The target is a tyrosine-type recombinase/integrase from Enterobacteriaceae, possibly a single domain of it: TGYTGSVITKTATQIIMLTGVRTQELRFACWEDIDFDKKLWEIPAEAMKMKRPHIVPLPDQVIALFKQLEPISKHHPLVFIGRNDPRKPISKESIN

The starting design is a 63-residue minibinder: MYERLSKKLWQVLEELGVEDEEVKKDFVSAVVEVAQQMAGDNEEVIKAIFRKAKRVAKDMFED

Modelled complex:
């Protein structure tokens, strides 16, 4: 069903609201980019065609939101996995 | 106050061309949850969060 996708979409929207990252940065987030000990999200320059990486500090509320997704997607490289193919990111229309 | 702000945000999503009701429900509910967690009863902070949500919706759904 679509309930897992609803959790991913809702959590993605909440993280965007709390951090101010761009939707493209969020769609391509990888678990390896999140440092739970330092509470930092390193967004690689390649992911957004930026000239340098973007470091996003993560408040505890956002850390909890990422951890909410661990049982859903942590066995895949991407945090926000696509509904039909976990090797692809969530689509733009699904990000809310 | 949440009802009014949520209705306005829903209207923004419709104006941006979002037709999928589940997508709109997920977006609006996510914003409400953030506001409840961060603002409590503070009306000015709640309003600020919903203003940011309008900007986020445009970033997500505009062309």
């Amino acid at each position: 069903t679509g309930y897992t996708g609803s959790v991913i979409t809702k959590t993605a929207t909440q993280i965007i609201m709390l951090t101010g990252v761009r939707t493209q940065e969020l769609r391509f987030a990888c678990w390896e980019d999140i440092d739970f000990d330092k509470k930092l999200w390193e967004i690689p320059a390649e992911a957004m065609k930026m000239k340098r990486p973007h470091i996003v500090p993560l408040p505890d509320q956002v850390i909890a939101l990422f951890k909410q997704l661990e049982p859903i997607s942590k066995h895949h490289p991407l945090v926000f996995i696509g509904r039909n193919d976990p090797r692809k990111p969530i689509s733009k229309e699904s990000i809310n | 106050m949440y009802e009014r702000l949520s209705k306005k945000l829903w209207q923004v999503l419709e104006e941006l061309g979002v037709e999928d009701e589940e997508v709109k429900k997920d977006f609006v509910s996510a914003v409400v949850e953030v506001a409840q967690q961060m603002a409590g009863d503070n009306e000015e902070v709640i309003k600020a969060i919903f203003r940011k949500a309008k900007r986020v919706a445009k970033d997500m759904f505009e062309d």

The site is largely helical. The target's Thr13, Ile16, Met17 and Leu18 form a mostly nonpolar patch, bordered by the polar Ser6, Lys10, Gln14, Thr23 and Gln61, with the segment from Lys92 to Asn96 to one side. The binder meets this surface with its second and third helices.

All structures and effects described here are computational predictions, evaluated at the interface rather than measured. Each trial mutates the baseline, which is the best binder design up to that point.

## Trial 1: Glu19Arg, Glu22Gln, Asp63Gln

Three acidic binder residues are replaced. Glu19, in a loop, and Glu22, in helix 2, have no lasting contact with the target, while the terminal Asp63 grazes its Lys92. The variant is predicted to bind better and becomes the baseline. Only Gln22 reaches the target, brushing Tyr3 and Ser6. Reduced negative charge may help, but such light contacts do not explain the gain.

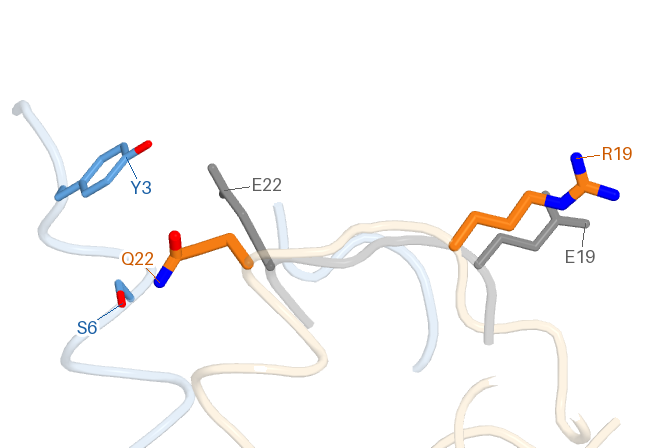
Glu22Gln and Glu19Arg, with old side chains in gray, new ones in orange, and target Tyr3 and Ser6 in blue. The close-ups each come from a single predicted structure, whose polar contacts are dashed; some don't hold up in repeat predictions, and the text doesn't count them.

## Trial 2: Glu33Ala, Ala53Pro

In helix 2, Glu33 forms a salt bridge with target Lys10 and a hydrogen bond to Gln14. In helix 3, Ala53 rests against target Met17. Replacing both brings a large predicted loss, and the binder can no longer be placed reliably. Alanine cannot supply the carboxylate's interactions, and proline tends to break helices, so either mutation could be responsible.

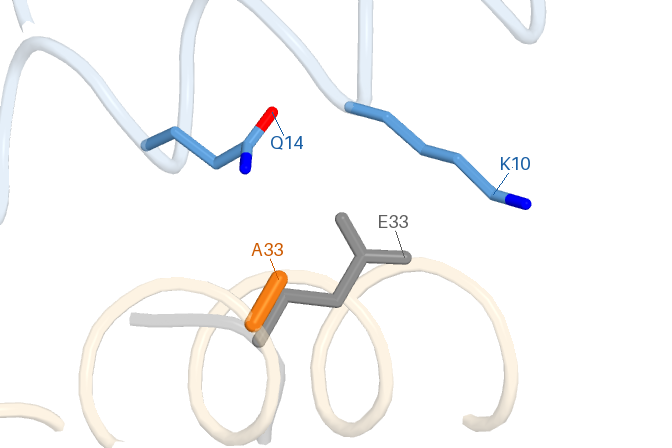
Glu33Ala with target Lys10 and Gln14.

## Trial 3: Asp20Leu, Val23Trp, Asp59Tyr

The loop residue Asp20 skims target Asn96, and Val23 in helix 2 lies against target Ile95 and Asn96. Asp59, in helix 3, hydrogen-bonds to the side chain and backbone of target Thr23 and, through its own backbone, to Lys92. Predicted affinity falls sharply, with no dependable binding arrangement. Lost bonds to Thr23 or crowding by the aromatic rings are plausible causes.

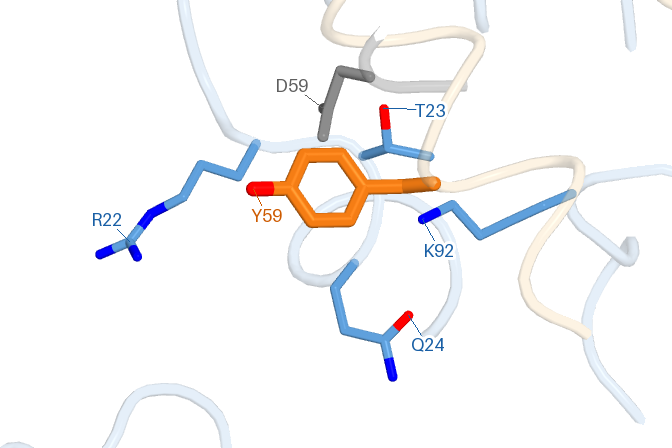
Asp59Tyr, overlaid on the baseline pose, with target Arg22, Thr23, Gln24 and Lys92.

## Trial 4: Asp20Ser, Val34Ile

Val34 sits in helix 2 against target Gln14, Met17 and Leu18, whereas Asp20 only just reaches target Asn96. The pair of mutations is predicted to be advantageous and is carried forward. Ser20 remains marginal, Ile34 contacts Gln14 and Leu18, and the backbone of binder Ala30 gains a hydrogen bond to Gln14. Isoleucine's extra carbon may seat the helix more snugly, although its effect is not separated from the serine's.

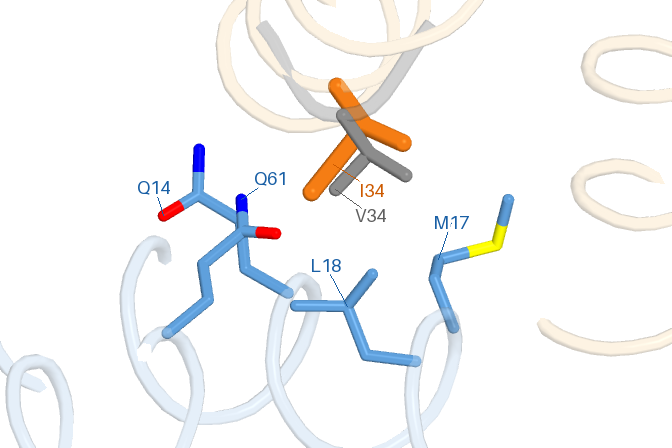
Val34Ile with target Gln14, Met17, Leu18 and Gln61.

## Trial 5: Val23Ile, Arg51Glu, Ala53Gly

In this baseline, neither Val23 nor the helix 3 residue Arg51 consistently touches the target, while Ala53 leans on its Met17. The mutations are predicted to be tolerated, without benefit, and are not kept. Ile23 reaches target Ile95. Gly53 nearly loses Met17, which binder Val31 picks up, and binder Met60 parts from target Ile16. These shifts in packing may cancel.

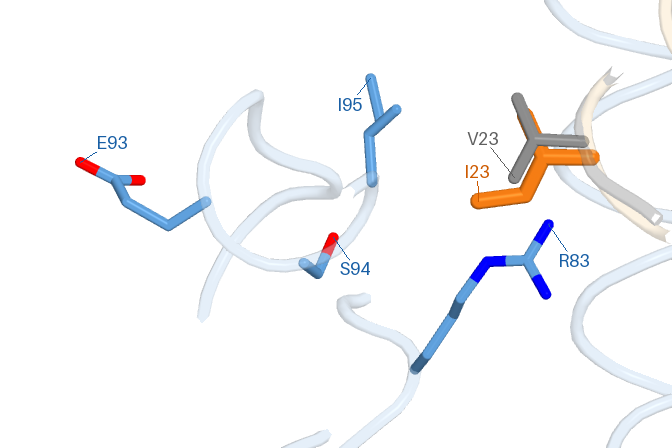
Val23Ile with target Arg83, Glu93, Ser94 and Ile95.

## Trial 6: Glu21Asp, Val23Ile

Both mutations are conservative and lie early in helix 2, where Glu21 and Val23 lack persistent target contacts. Predicted affinity is essentially unchanged, so the baseline stands. Ile23 settles against target Ile95 and Asn96, which suggests that extra packing at this edge of the site is worth little.

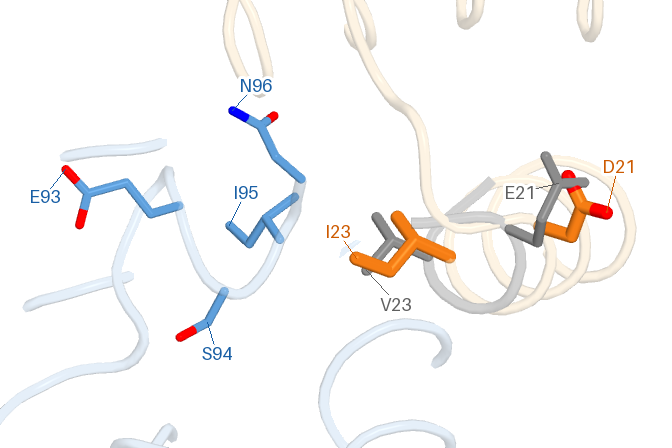
Val23Ile and Glu21Asp with target Glu93, Ser94, Ile95 and Asn96.

## Trial 7: Met60Tyr, Phe61Met

At the end of helix 3, Met60 fits against target Ile16 and Thr23, and Phe61 lightly touches target Lys92. The variant is predicted to bind much worse.

Tyr60 keeps the methionine's partners and adds target Ile95, while Met61 lies against Lys92 and bonds to it through its own backbone. Binder Val18 and Gln63 also reach target Ile95 and Gln24, respectively. These added contacts do not account for the loss, though a rigid ring may fit less comfortably than flexible methionine.

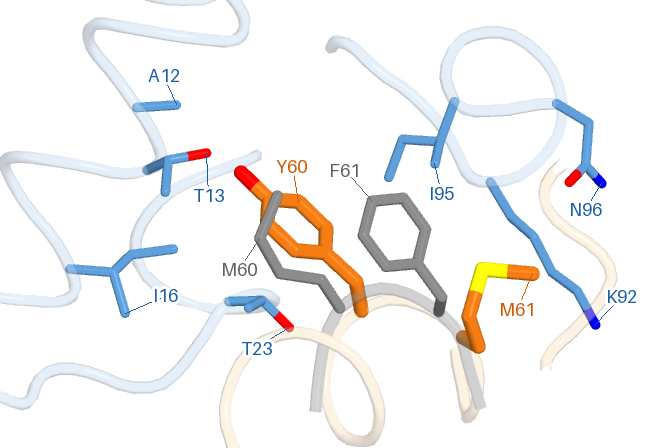
Met60Tyr and Phe61Met with target residues including Ile16, Thr23, Lys92 and Ile95.

## Trial 8: Val23Ile, Met38Gln, Lys47Leu

Met38, late in helix 2, rests on target Leu18. Val23 and the helix 3 residue Lys47 have no regular partner on the target. The result is a predicted gain, and all three mutations enter the baseline.

The contacts offer no explanation, since Gln38 merely brushes Leu18 and neither Ile23 nor Leu47 engages the target. Earlier variants containing Val23Ile are neutral, which points tentatively to the other two mutations, perhaps acting through the binder's own fold.

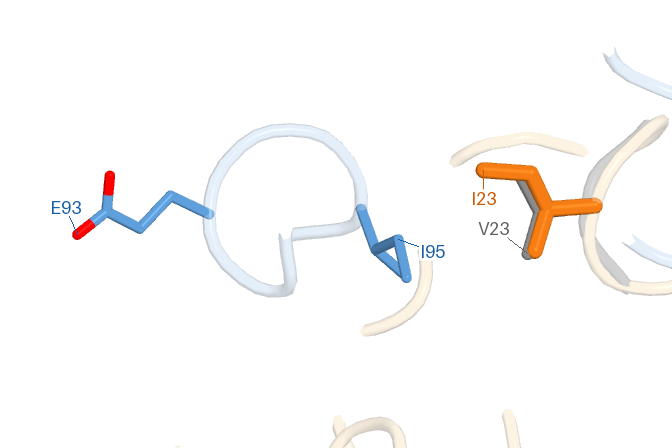
Val23Ile with target Glu93 and Ile95.

## Trial 9: Glu33Ala, Gln37Leu, Met60Glu

Glu33 holds target Lys10 and Gln14, Gln37 a turn further along helix 2 hydrogen-bonds to target Gln61, and Met60 covers target Ile16 and Thr23. Mutating them together is predicted to be severely damaging, and no trustworthy pose emerges. The likely problem is mismatched chemistry, with nonpolar side chains facing polar partners and a charge facing isoleucine.

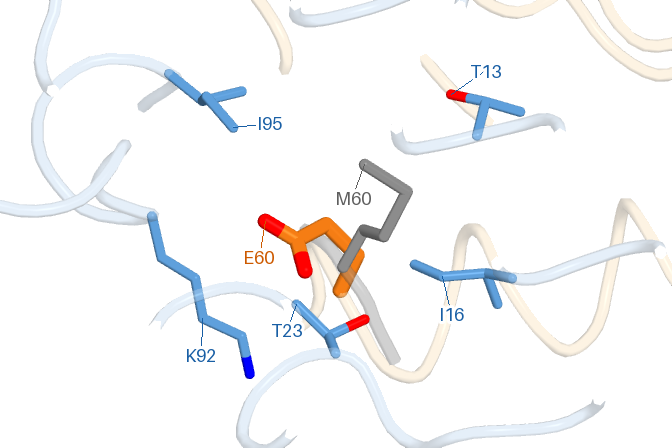
Met60Glu, overlaid on the baseline pose, with target residues including Thr13, Ile16 and Thr23.

## Trial 10: Leu16Tyr, Met60Ser, Glu62Ser

Met60 again starts against target Ile16 and Thr23. Leu16, in helix 1, makes no sustained contact, and Glu62, in the tail, grazes target Lys92. Predicted affinity falls steeply. Ser60 hydrogen-bonds to Thr23 but gives up Ile16, and binder Ala30 loses its bond to target Gln14. Tyr16 and Ser62 engage the target no more than their predecessors, suggesting that a small polar group cannot replace methionine's packing.

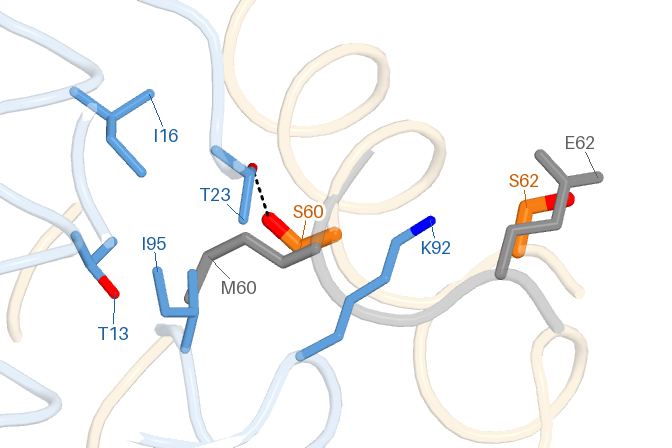
Met60Ser and Glu62Ser with target residues including Ile16, Thr23 and Lys92.

## Trial 11: Leu16Lys, Ala30Gly, Glu62Leu

Ala30, midway along helix 2, nestles among target Lys10, Thr13 and Gln14. Leu16 is outside the interface, and Glu62 is at its fringe by target Lys92. A large predicted loss follows.

Lys16 and Leu62 add no contacts, and Gly30 retains the backbone bond to Gln14 but none of the packing. Binder Gln22 also loses a hydrogen bond to target Ser6, and Met60 slips off target Ile16. Removing the methyl group may both leave a gap and loosen the helix.

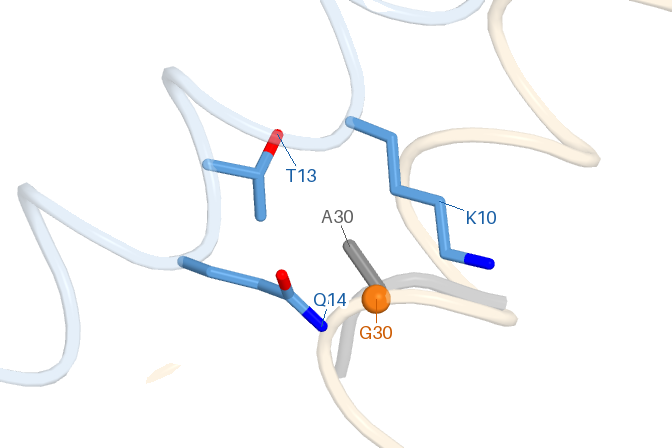
Ala30Gly with target Lys10, Thr13 and Gln14.

## Trial 12: Val31Glu, Glu33Met, Gln37Ala

Along helix 2, Val31 skims target Thr13, Glu33 pairs with target Lys10 and Gln14, and Gln37 bonds to target Gln61. This variant is predicted to bind far worse, and its position on the target is uncertain. Methionine and alanine cannot reproduce those polar interactions, and Glu31 may bring a charge too close to the nonpolar patch.

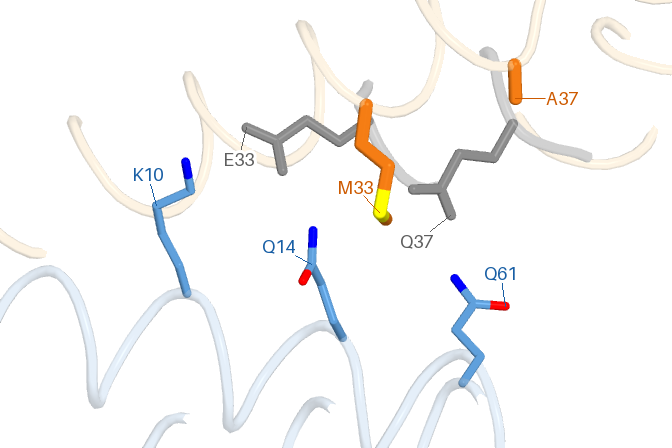
Glu33Met and Gln37Ala, overlaid on the baseline pose, with target Lys10, Gln14 and Gln61.

## Trial 13: Ala30His, Met60Leu

Ala30 occupies the space between target Lys10, Thr13 and Gln14, while Met60 spans target Ile16 and Thr23. The combination is predicted to be highly damaging, leaving no well-defined pose. Histidine is probably too large for the alanine's place. Branched leucine may also fit differently from methionine, and the two effects cannot be separated.

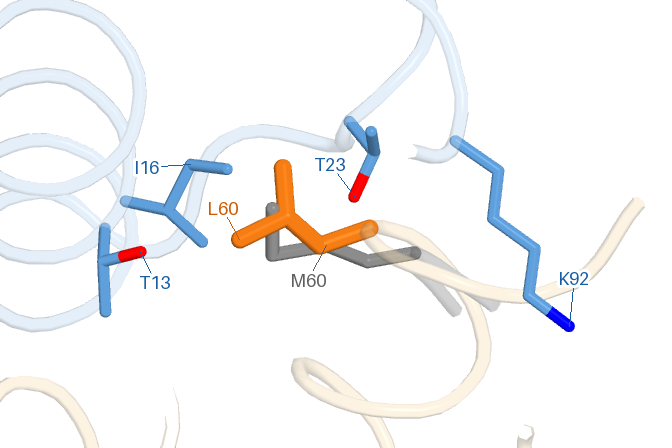
Met60Leu with target Thr13, Ile16, Thr23 and Lys92.

## Trial 14: Ile34Ala, Gln38Lys

Ile34 presses against target Gln14 and Leu18, and Gln38 makes glancing contact with the same leucine. Predicted affinity drops substantially. Ala34 touches target Met17 and Leu18, and Lys38 bonds to the Met17 backbone. Further back along the helix, however, binder Gln22 loses its bond to target Ser6, and Asp26 its packing against target Ser6 and Thr9. The changes at one end may tilt the other end away.

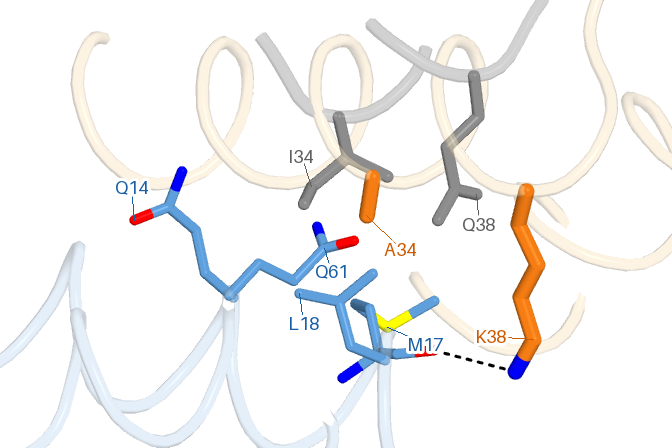
Ile34Ala and Gln38Lys with target Gln14, Met17, Leu18 and Gln61.

## Trial 15: Lys25Arg, Asp41Asn, Phe50Tyr

Lys25 in helix 2, Asp41 in the following loop and Phe50 in helix 3 all lack stable target contacts. The variant is predicted to bind better and becomes the baseline. The new side chains also stay out of the interface, so direct contacts do not explain the gain. A change in overall charge or helix packing is possible.

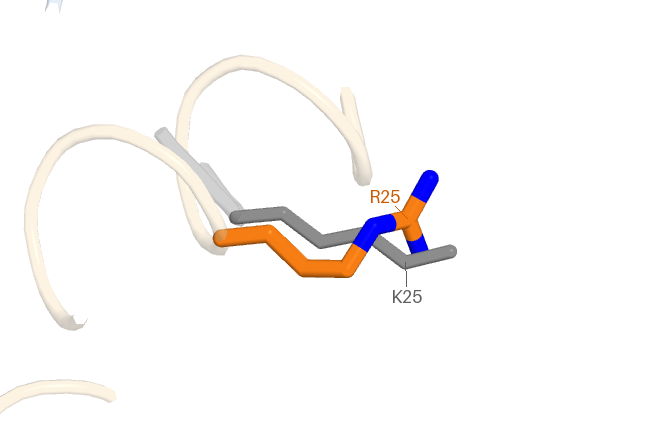
Lys25Arg, with no target residue near enough to be drawn.

## Trial 16: Gln38Tyr, Phe61Gln

Gln38 just reaches target Leu18, and Phe61 now lies against target Ile95. The predicted loss is large. Tyr38 contacts Leu18 and hydrogen-bonds to target Gln61, while the binder's new Gln61, along with its Ile23 and Met60, meets target Asn96. Losing the nonpolar contact with Ile95 or accommodating the tyrosine may cost more than these additions return, but the contacts leave the cause open.

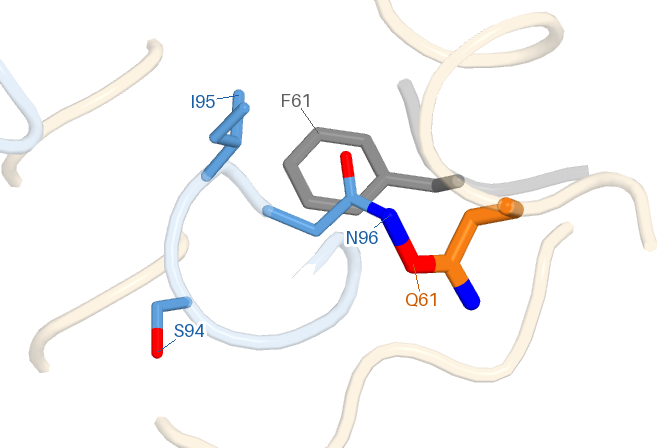
Phe61Gln with target Ser94, Ile95 and Asn96.

## The resulting design

The best design is that of trial 15, which is predicted to bind far better than the start. It carries Glu19Arg, Asp20Ser, Glu22Gln, Val23Ile, Lys25Arg, Val34Ile, Met38Gln, Asp41Asn, Lys47Leu, Phe50Tyr and Asp63Gln, and its interface is modelled with confidence.

Its sequence is: MYERLSKKLWQVLEELGVRSEQIKRDFVSAVVEIAQQQAGNNEEVILAIYRKAKRVAKDMFEQ

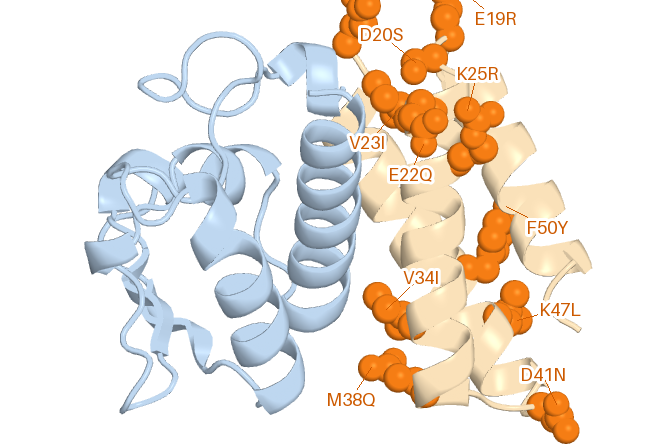
The final complex, with the target in pale blue, the binder in pale orange, and side chains that differ from the start as orange spheres.

## What this target wants from a binder

The predictions favor a closely fitted nonpolar center. On the binder, that means alanine at 30 against target Lys10, Thr13 and Gln14, isoleucine at 34 over Met17 and Leu18, methionine at 60 on Ile16, and phenylalanine at 61 by Ile95. Binder Phe27 covers target Thr13, while Lys52, Ala53 and Val56 gather around target Met17.

Around this center, they favor matched polar groups: binder Glu33 for target Lys10 and Gln14, Gln37 for target Gln61, Gln22 and Asp26 for target Ser6, and Asp59 for target Thr23. Predicted gains come with modest changes, mostly at or beyond the rim, several of which remove negative charge.

The predictions disfavor variants that strip the polar groups from binder positions 33, 37 or 59, change the size of 30, shrink 34, replace Met60 or Phe61, or put proline in helix 3. Because the mutations come in groups, each of these preferences is an inference. Added contacts alone are a poor guide, since they also accompany large predicted losses.